Q: How does a binder cover exposed hydrophobic side chains while also accommodating the charged and polar groups around them? That is the problem at this site on an anti-sigma factor antagonist from Micromonospora.

The target is: MSIGPFTVAEGRGRLVVTGEIDIATSGELASVLADLLDGAPPAALELDFGGVRFLDSSGILVLLRAQGRAADRGCRLTVADVQPTVRRVLEITGVLELLGLGTSAEAADDAPPIR

The starting minibinder, of 68 residues, is: SSIYAGLTESERRVALIANLFDRYIRALEGQDEGLREYFEEAEEVIKKGYLTPPIEEILKEIREFLNQ

The two are predicted to dock like this:
Amino acid sequence: MSIGPFTVAEGRGRLVVTGEIDIATSGELASVLADLLDGAPPAALELDFGGVRFLDSSGILVLLRAQGRAADRGCRLTVADVQPTVRRVLEITGVLELLGLGTSAEAADDAPPIR
Amino acid sequence: SSIYAGLTESERRVALIANLFDRYIRALEGQDEGLREYFEEAEEVIKKGYLTPPIEEILKEIREFLNQ
């Protein structure tokens, strides 16, 4: 698993994640996200999952905790470019709706917020 | 204590669903020995909350797998 680059433009952060997010790697992702969110986070942070080919429950827990941390800091956390198998995990768990991946419209996500 | 410490009820439900799916994937690969017992307990908890179509679909899929 590799993490980066991290870029910020117009108050929007983007973090690229590549590889497999599992029990062996999720701690590193958690540490990077905590550092970003505890510092001076952008108003929006997008996780580019285009290179993520595997996500298990350890990764889901990392995303849940990061979402709570982002919300506490006024940062909107989302995921993007999700591969089909990972998208299925996010849909099944309900994390997809929590993290701003709607159906293709994205702007018309009517799912109730998880609060 | 619990791996769910500090999570809201909704977040704990998400984590429980994620763990169920992990066990199901391992069972499909012939590598899980506890899916049925876990599913029976997890399904009860999951059904107490909001059921999206993807959640309903995966619960049905796992039940069909267990009935093979």
């Amino acid at each position: 698993m590799s993490i980066g680059p991290f870029t910020v433009a117009e108050g929007r952060g983007r973090l690229v994640v590549t590889g497999e997010i599992d029990i062996a790697t999720s701690g590193e992702l958690a540490s990077v996200l905590a550092d970003l969110l505890d510092g001076a986070p952008p108003a929006a942070l997008e996780l580019d999952f285009g290179g993520v080919r595997f996500l298990d429950s350890s990764g889901i827990l990392v995303l849940l905790r990061a979402q709570g941390r982002a919300a506490d800091r006024g940062c909107r956390l989302t995921v993007a470019d999700v591969q089909p198998t990972v998208r299925r995990v996010l849909e099944i768990t309900g994390v997809l709706e929590l993290l701003g991946l709607g159906t293709s419209a994205e702007a018309a996500d009517d799912a109730p917020p998880i609060r | 204590s619990s791996i769910y410490a500090g999570l809201t009820e909704s977040e704990r439900r998400v984590a429980l669903i994620a763990n169920l799916f992990d066990r199901y994937i391992r069972a499909l690969e012939g590598q899980d020995e506890g899916l049925r017992e876990y599913f029976e307990e997890a399904e009860e908890v999951i059904k107490k909350g909001y059921l999206t179509p993807p959640i309903e679909e995966i619960l049905k899929e796992i039940r069909e797998f267990l009935n093979q």

A: Each step makes substitutions in the binder and is compared with the current lead, the best design so far. All structures and outcomes are computed predictions, unconfirmed by experiment.

Q: What comes of asparagine 19 to leucine with proline 54 to glutamate?

A: The variant is predicted to bind more weakly. Binder Pro54 originally rests against target Glu91 and Ile92, so a glutamate there may meet charge repulsion, but no reliable complex emerges to show this.

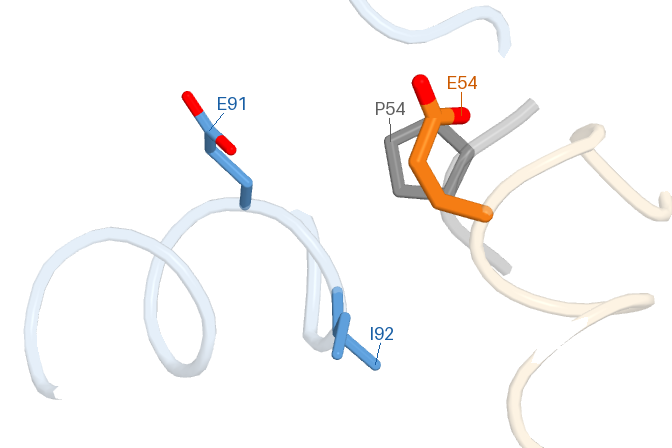
Proline 54 to glutamate near target Glu91 and Ile92, with the old side chain gray, the new orange and target residues blue. Throughout, dashed lines are the polar contacts of just the one model drawn; the text goes by what most predictions agree on, which may be fewer bonds.

Q: And glutamate 11 to aspartate with aspartate 22 to lysine?

A: A predicted loss. Binder Glu11 touches target Leu64, while binder Asp22 hydrogen-bonds to target Ser57 beside the like-charged Asp56. Lysine might seem to suit that neighbour, but the variant's placement is too uncertain to explain the result.

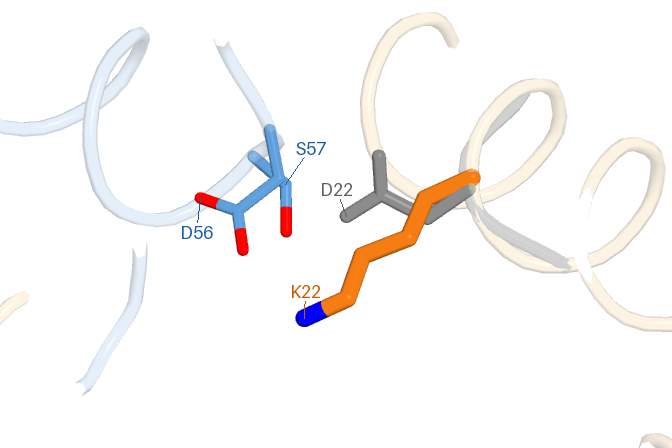
Aspartate 22 to lysine, overlaid on the earlier pose, near target Asp56 and Ser57.

Q: What about isoleucine 17 to valine with glutamate 61 to arginine?

A: Predicted binding weakens. Binder Ile17 contacts target Ile92 and Thr93, and binder Glu61 forms a salt bridge with target Arg88. Shortening one and reversing the other's charge could each hurt, though the new contacts are unresolved.

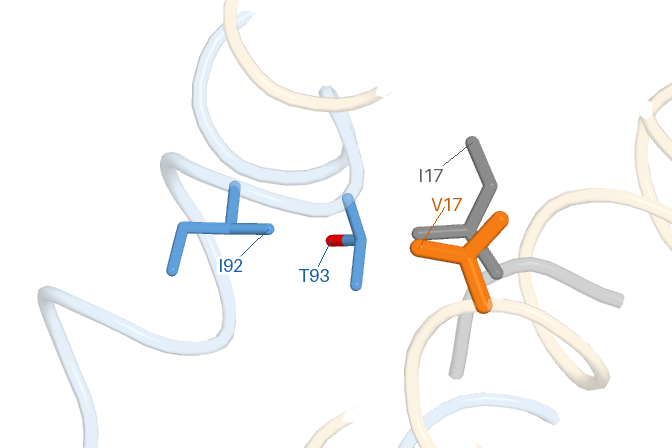
Isoleucine 17 to valine near target Ile92 and Thr93.

Q: Valine 14 to isoleucine with aspartate 22 to phenylalanine?

A: This is predicted to bind far more tightly and becomes the current lead. Binder Phe22 gives up the hydrogen bonds to target Ser57 and lies against Phe54, Leu55, Asp56 and Val89, plausibly replacing repulsion with hydrophobic burial. Binder Ile14 keeps target Thr93 and Val95 but leaves Leu64. The whole binder shifts, and neither substitution can take sole credit.

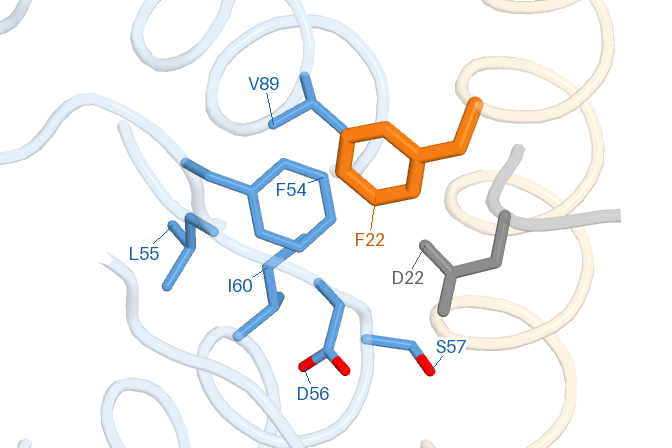
Aspartate 22 to phenylalanine near target Phe54, Leu55, Asp56 and Val89.

Q: Phenylalanine 21 to isoleucine with glutamate 61 to aspartate?

A: A large predicted loss follows. Binder Phe21 spans target Thr85, Arg88, Val89 and Ile92, whereas isoleucine reaches only Val89 and Ile92. Aspartate keeps the charge but apparently lacks the length to pair with target Arg88.

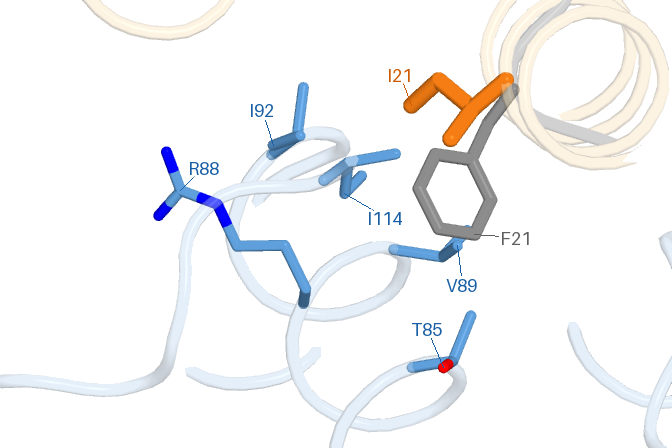
Phenylalanine 21 to isoleucine near target Thr85, Arg88, Val89 and Ile92.

Q: How about glutamate 11 to tryptophan with phenylalanine 22 to leucine?

A: Binding is predicted to be much weaker. In the current lead, Glu11 forms a salt bridge with target Arg65. Tryptophan removes that charge and leucine removes an aromatic ring, but where either settles is unclear.

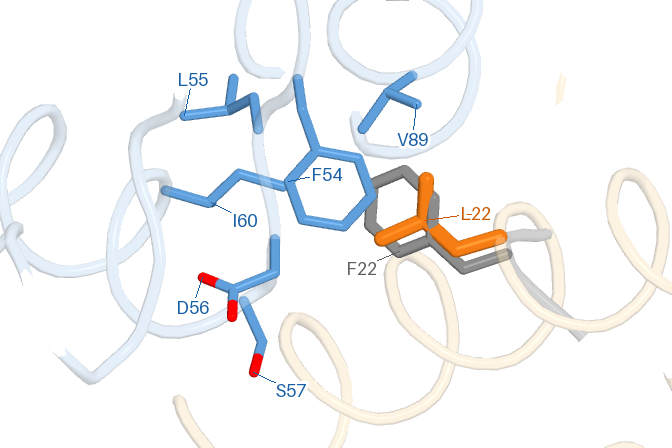
Phenylalanine 22 to leucine near target Phe54, Leu55 and Asp56.

Q: Isoleucine 3 to phenylalanine with phenylalanine 21 to tyrosine?

A: The pair brings a predicted loss. Binder position 3 loses target Val62 and Arg65, position 21 loses target Thr85, and binder Tyr4 no longer hydrogen-bonds to target Ser57 and Ser58.

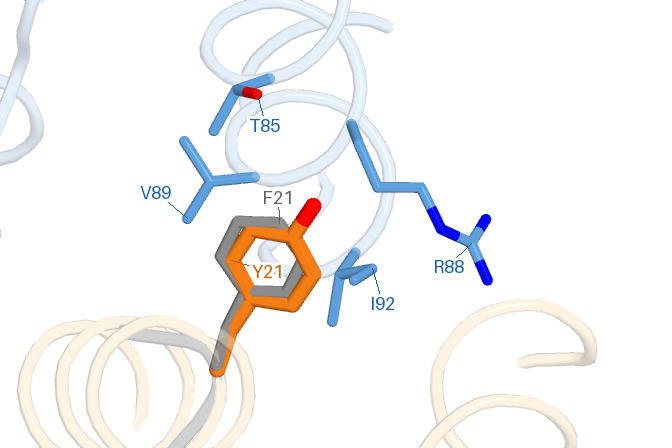
Phenylalanine 21 to tyrosine near target Thr85, Arg88, Val89 and Ile92.

Q: Glutamate 11 to arginine with glutamate 61 to phenylalanine?

A: The predicted loss is large. No dependable arrangement is available, but removing the acidic partners of target Arg65 and Arg88 is a likely cause.

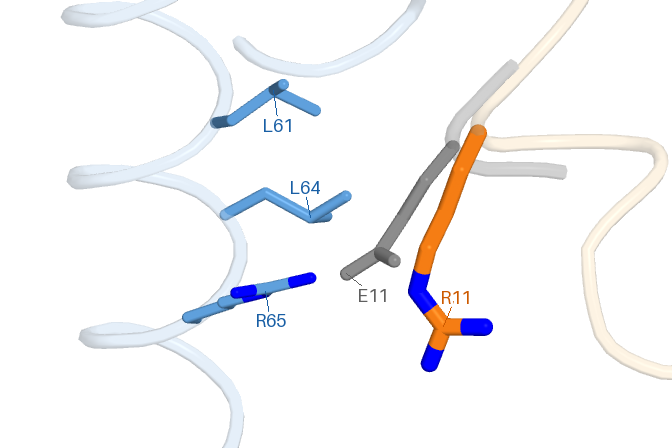
Glutamate 11 to arginine, overlaid on the earlier pose, near target Leu61, Leu64 and Arg65.

Q: What follows from tyrosine 4 to tryptophan with phenylalanine 21 to tyrosine?

A: Much weaker predicted binding. Binder Trp4 lacks tyrosine's contact with target Ile23 and its hydrogen bonds to Ser57 and Ser58. Binder Tyr21 retains phenylalanine's neighbours, but the salt bridge to target Arg88 disappears.

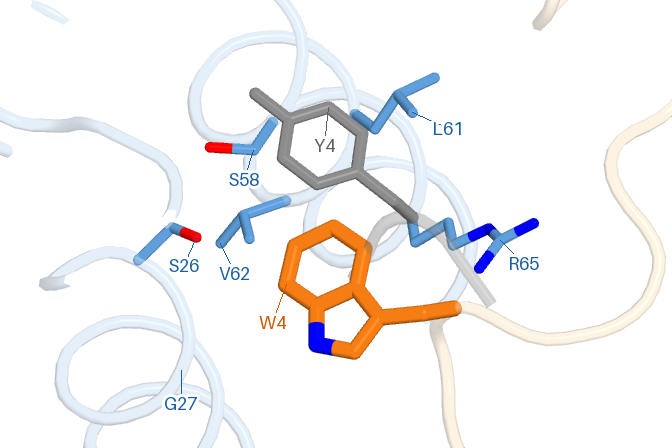
Tyrosine 4 to tryptophan near target Ser58 and Leu61, with the old binder overlaid on the new pose.

Q: Phenylalanine 21 to leucine with leucine 51 to aspartate?

A: This variant is predicted to bind far more weakly. Its geometry is uncertain, though leucine may cover less of the target helix than the ring does. Binder Leu51 has no persistent target contact, so any effect there may be indirect.

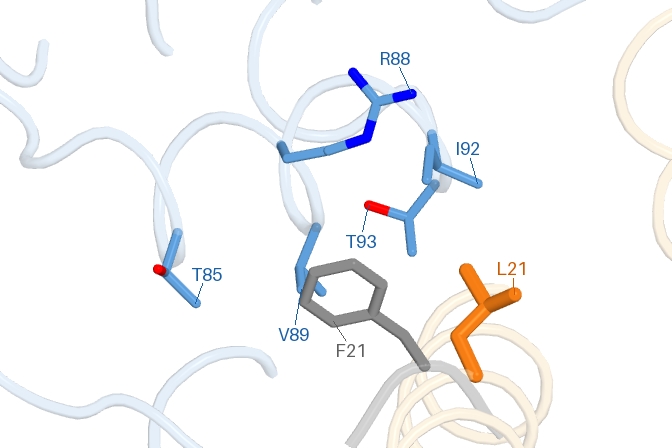
Phenylalanine 21 to leucine near target Thr85, Arg88, Val89 and Ile92.

Q: Alanine 15 to glutamate with alanine 18 to methionine?

A: A large predicted loss. Binder Glu15 meets target Ser57, and binder Met18 reaches beyond Ser57 to target Asp56, Ile60, Val89 and Thr93. Yet binder Ile3, Tyr4 and Ile14 lose contacts, suggesting that the extra bulk disturbs the fit.

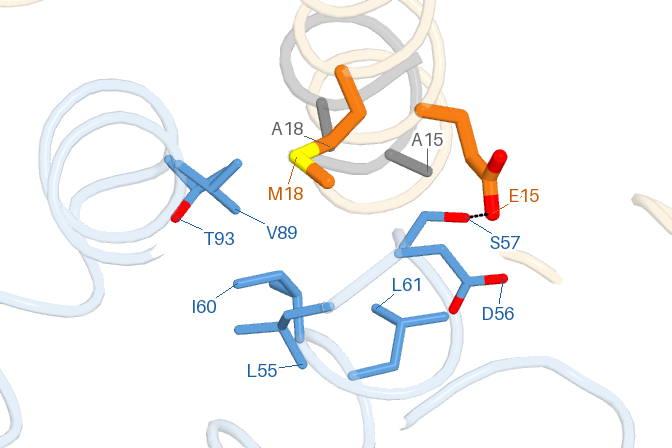
Alanine 18 to methionine and alanine 15 to glutamate near target Ser57, Ile60 and Val89.

Q: And isoleucine 14 to lysine with glutamate 61 to lysine?

A: Weaker binding is predicted. Binder Lys14 trades target Val95 for Leu64 and hydrogen-bonds to the Thr93 backbone. Binder Lys61 lets go of target Arg88, which pairs with binder Glu57 instead, apparently without making up the difference.

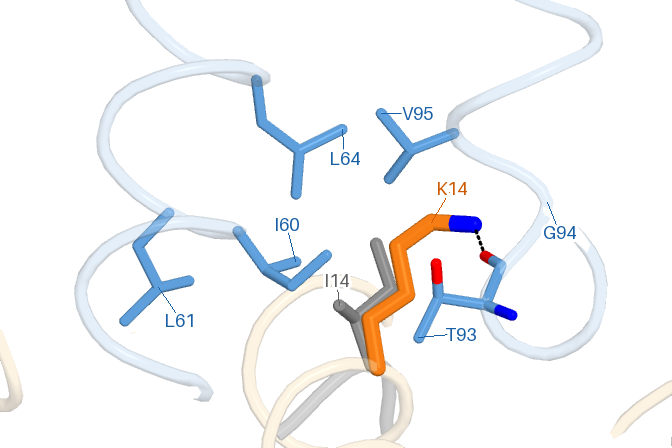
Isoleucine 14 to lysine near target Leu64, Thr93 and Val95.

Q: Phenylalanine 22 to histidine with isoleucine 58 to leucine?

A: A predicted gain, so both enter the current lead. Binder His22 loses target Val89 but keeps a ring against Phe54 and Asp56 and adds a hydrogen bond to the Leu55 backbone, which may suit this partly polar loop. Binder position 58 touches target Ile92 before and after; its contribution cannot be separated.

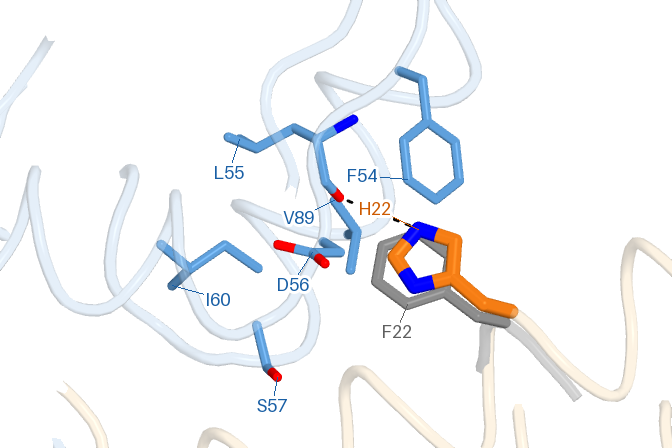
Phenylalanine 22 to histidine near target Phe54, Leu55 and Asp56.

Q: Alanine 15 to valine with isoleucine 25 to leucine?

A: The design is predicted to bind more tightly, and both are carried forward. Where alanine only grazes target Ser57, binder Val15 sits against Ser57 and Leu61, perhaps filling spare room. Binder position 25 still just brushes target Thr85.

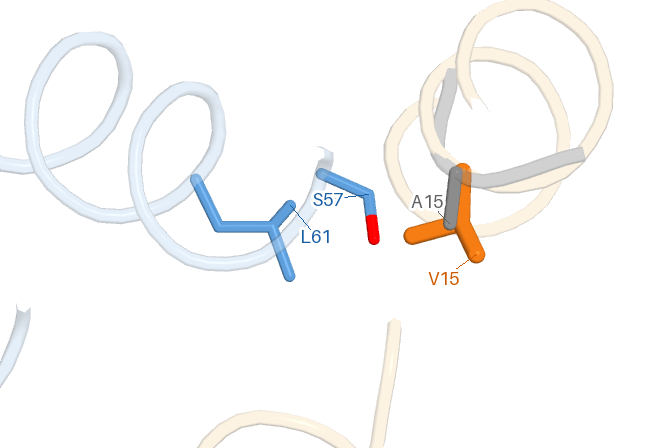
Alanine 15 to valine near target Ser57 and Leu61.

Q: What about alanine 18 to leucine with glutamate 61 to arginine?

A: Predicted binding falls sharply. Binder Leu18 adds contacts with target Asp56, Val89 and Thr93, but binder Ile14, Ile17 and Asn19 lose interactions, possibly through crowding. The salt bridge to target Arg88 also goes.

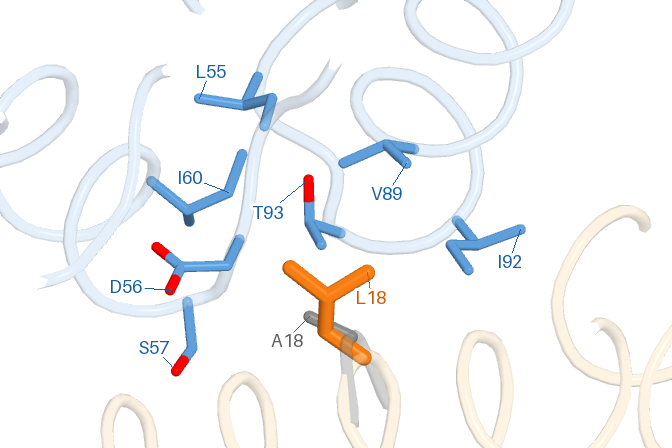
Alanine 18 to leucine near target Asp56, Ser57, Val89 and Thr93.

Q: Glutamate 11 to leucine with alanine 18 to glycine?

A: The result is a large predicted loss. Binder Leu11 cannot form the salt bridge to target Arg65, and binder Gly18 loses target Ser57. Glycine may also loosen the binder's helix.

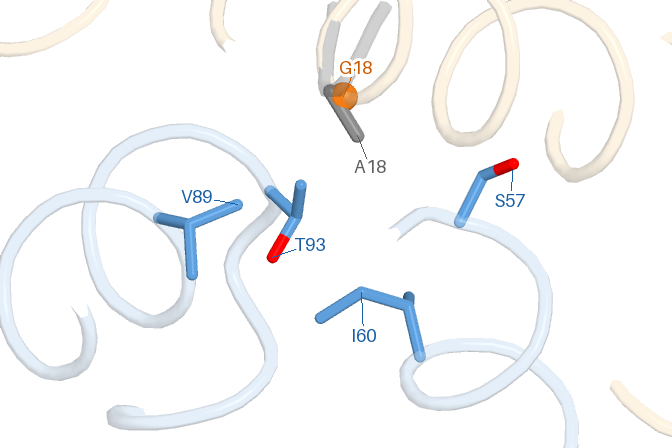
Alanine 18 to glycine near target Ser57, Val89 and Thr93.

Q: Alanine 18 to lysine with phenylalanine 21 to alanine?

A: Far weaker binding is predicted, with no trustworthy structure. Lysine plausibly crowds the space by target Ser57, while alanine removes the ring covering target Val89 and Ile92.

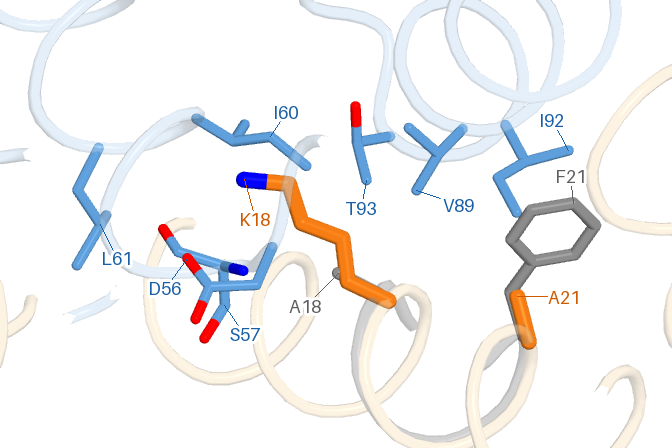
Alanine 18 to lysine and phenylalanine 21 to alanine, overlaid on the earlier pose, near target Ser57, Val89 and Ile92.

Q: Isoleucine 14 to phenylalanine with alanine 18 to glutamine?

A: Again the predicted loss is large. Binder Ile14 fits against target Ile60 and Thr93, and binder Ala18 against target Ser57. Larger residues may overfill these spaces, though the variant cannot be placed reliably.

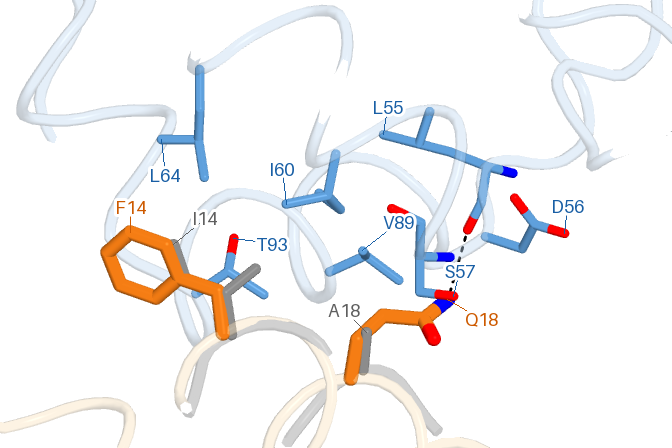
Alanine 18 to glutamine and isoleucine 14 to phenylalanine near target Ser57, Ile60 and Thr93.

Q: Which design ranks highest overall?

A: The one carrying Ile14, Val15, His22, Leu25 and Leu58, which is predicted to bind far more tightly than the start: SSIYAGLTESERRIVLIANLFHRYLRALEGQDEGLREYFEEAEEVIKKGYLTPPIEELLKEIREFLNQ

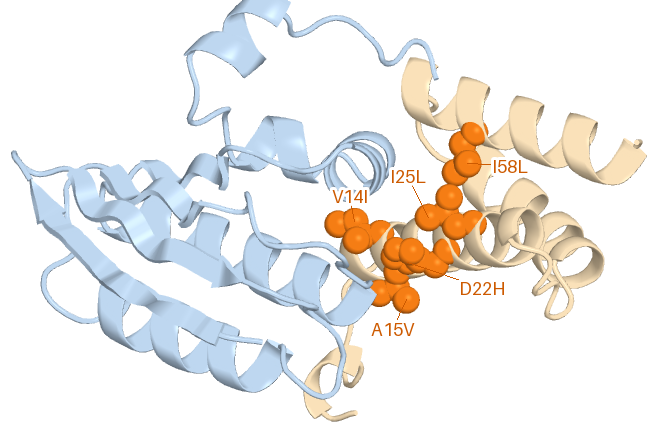
The final complex, target pale blue and binder pale orange, with side chains that differ from the start as orange spheres.

Q: What does this target want from a binder?

A: The predictions favor a helix with aliphatic residues at 14, 15 and 17, phenylalanine at 21 over target Val89 and Ile92, alanine at 18, and a ring at 22, with hydrogen-bonding histidine in the best design. Around it, they favor binder Ile3 and Tyr4 against target Ser58 and Leu61, and glutamates at 11 and 61 facing target Arg65 and Arg88.

Because substitutions come in pairs, these individual preferences are inferences. The predictions argue against removing those glutamates, replacing binder Phe21, enlarging positions 3 and 4, or putting either bulk or glycine at 18.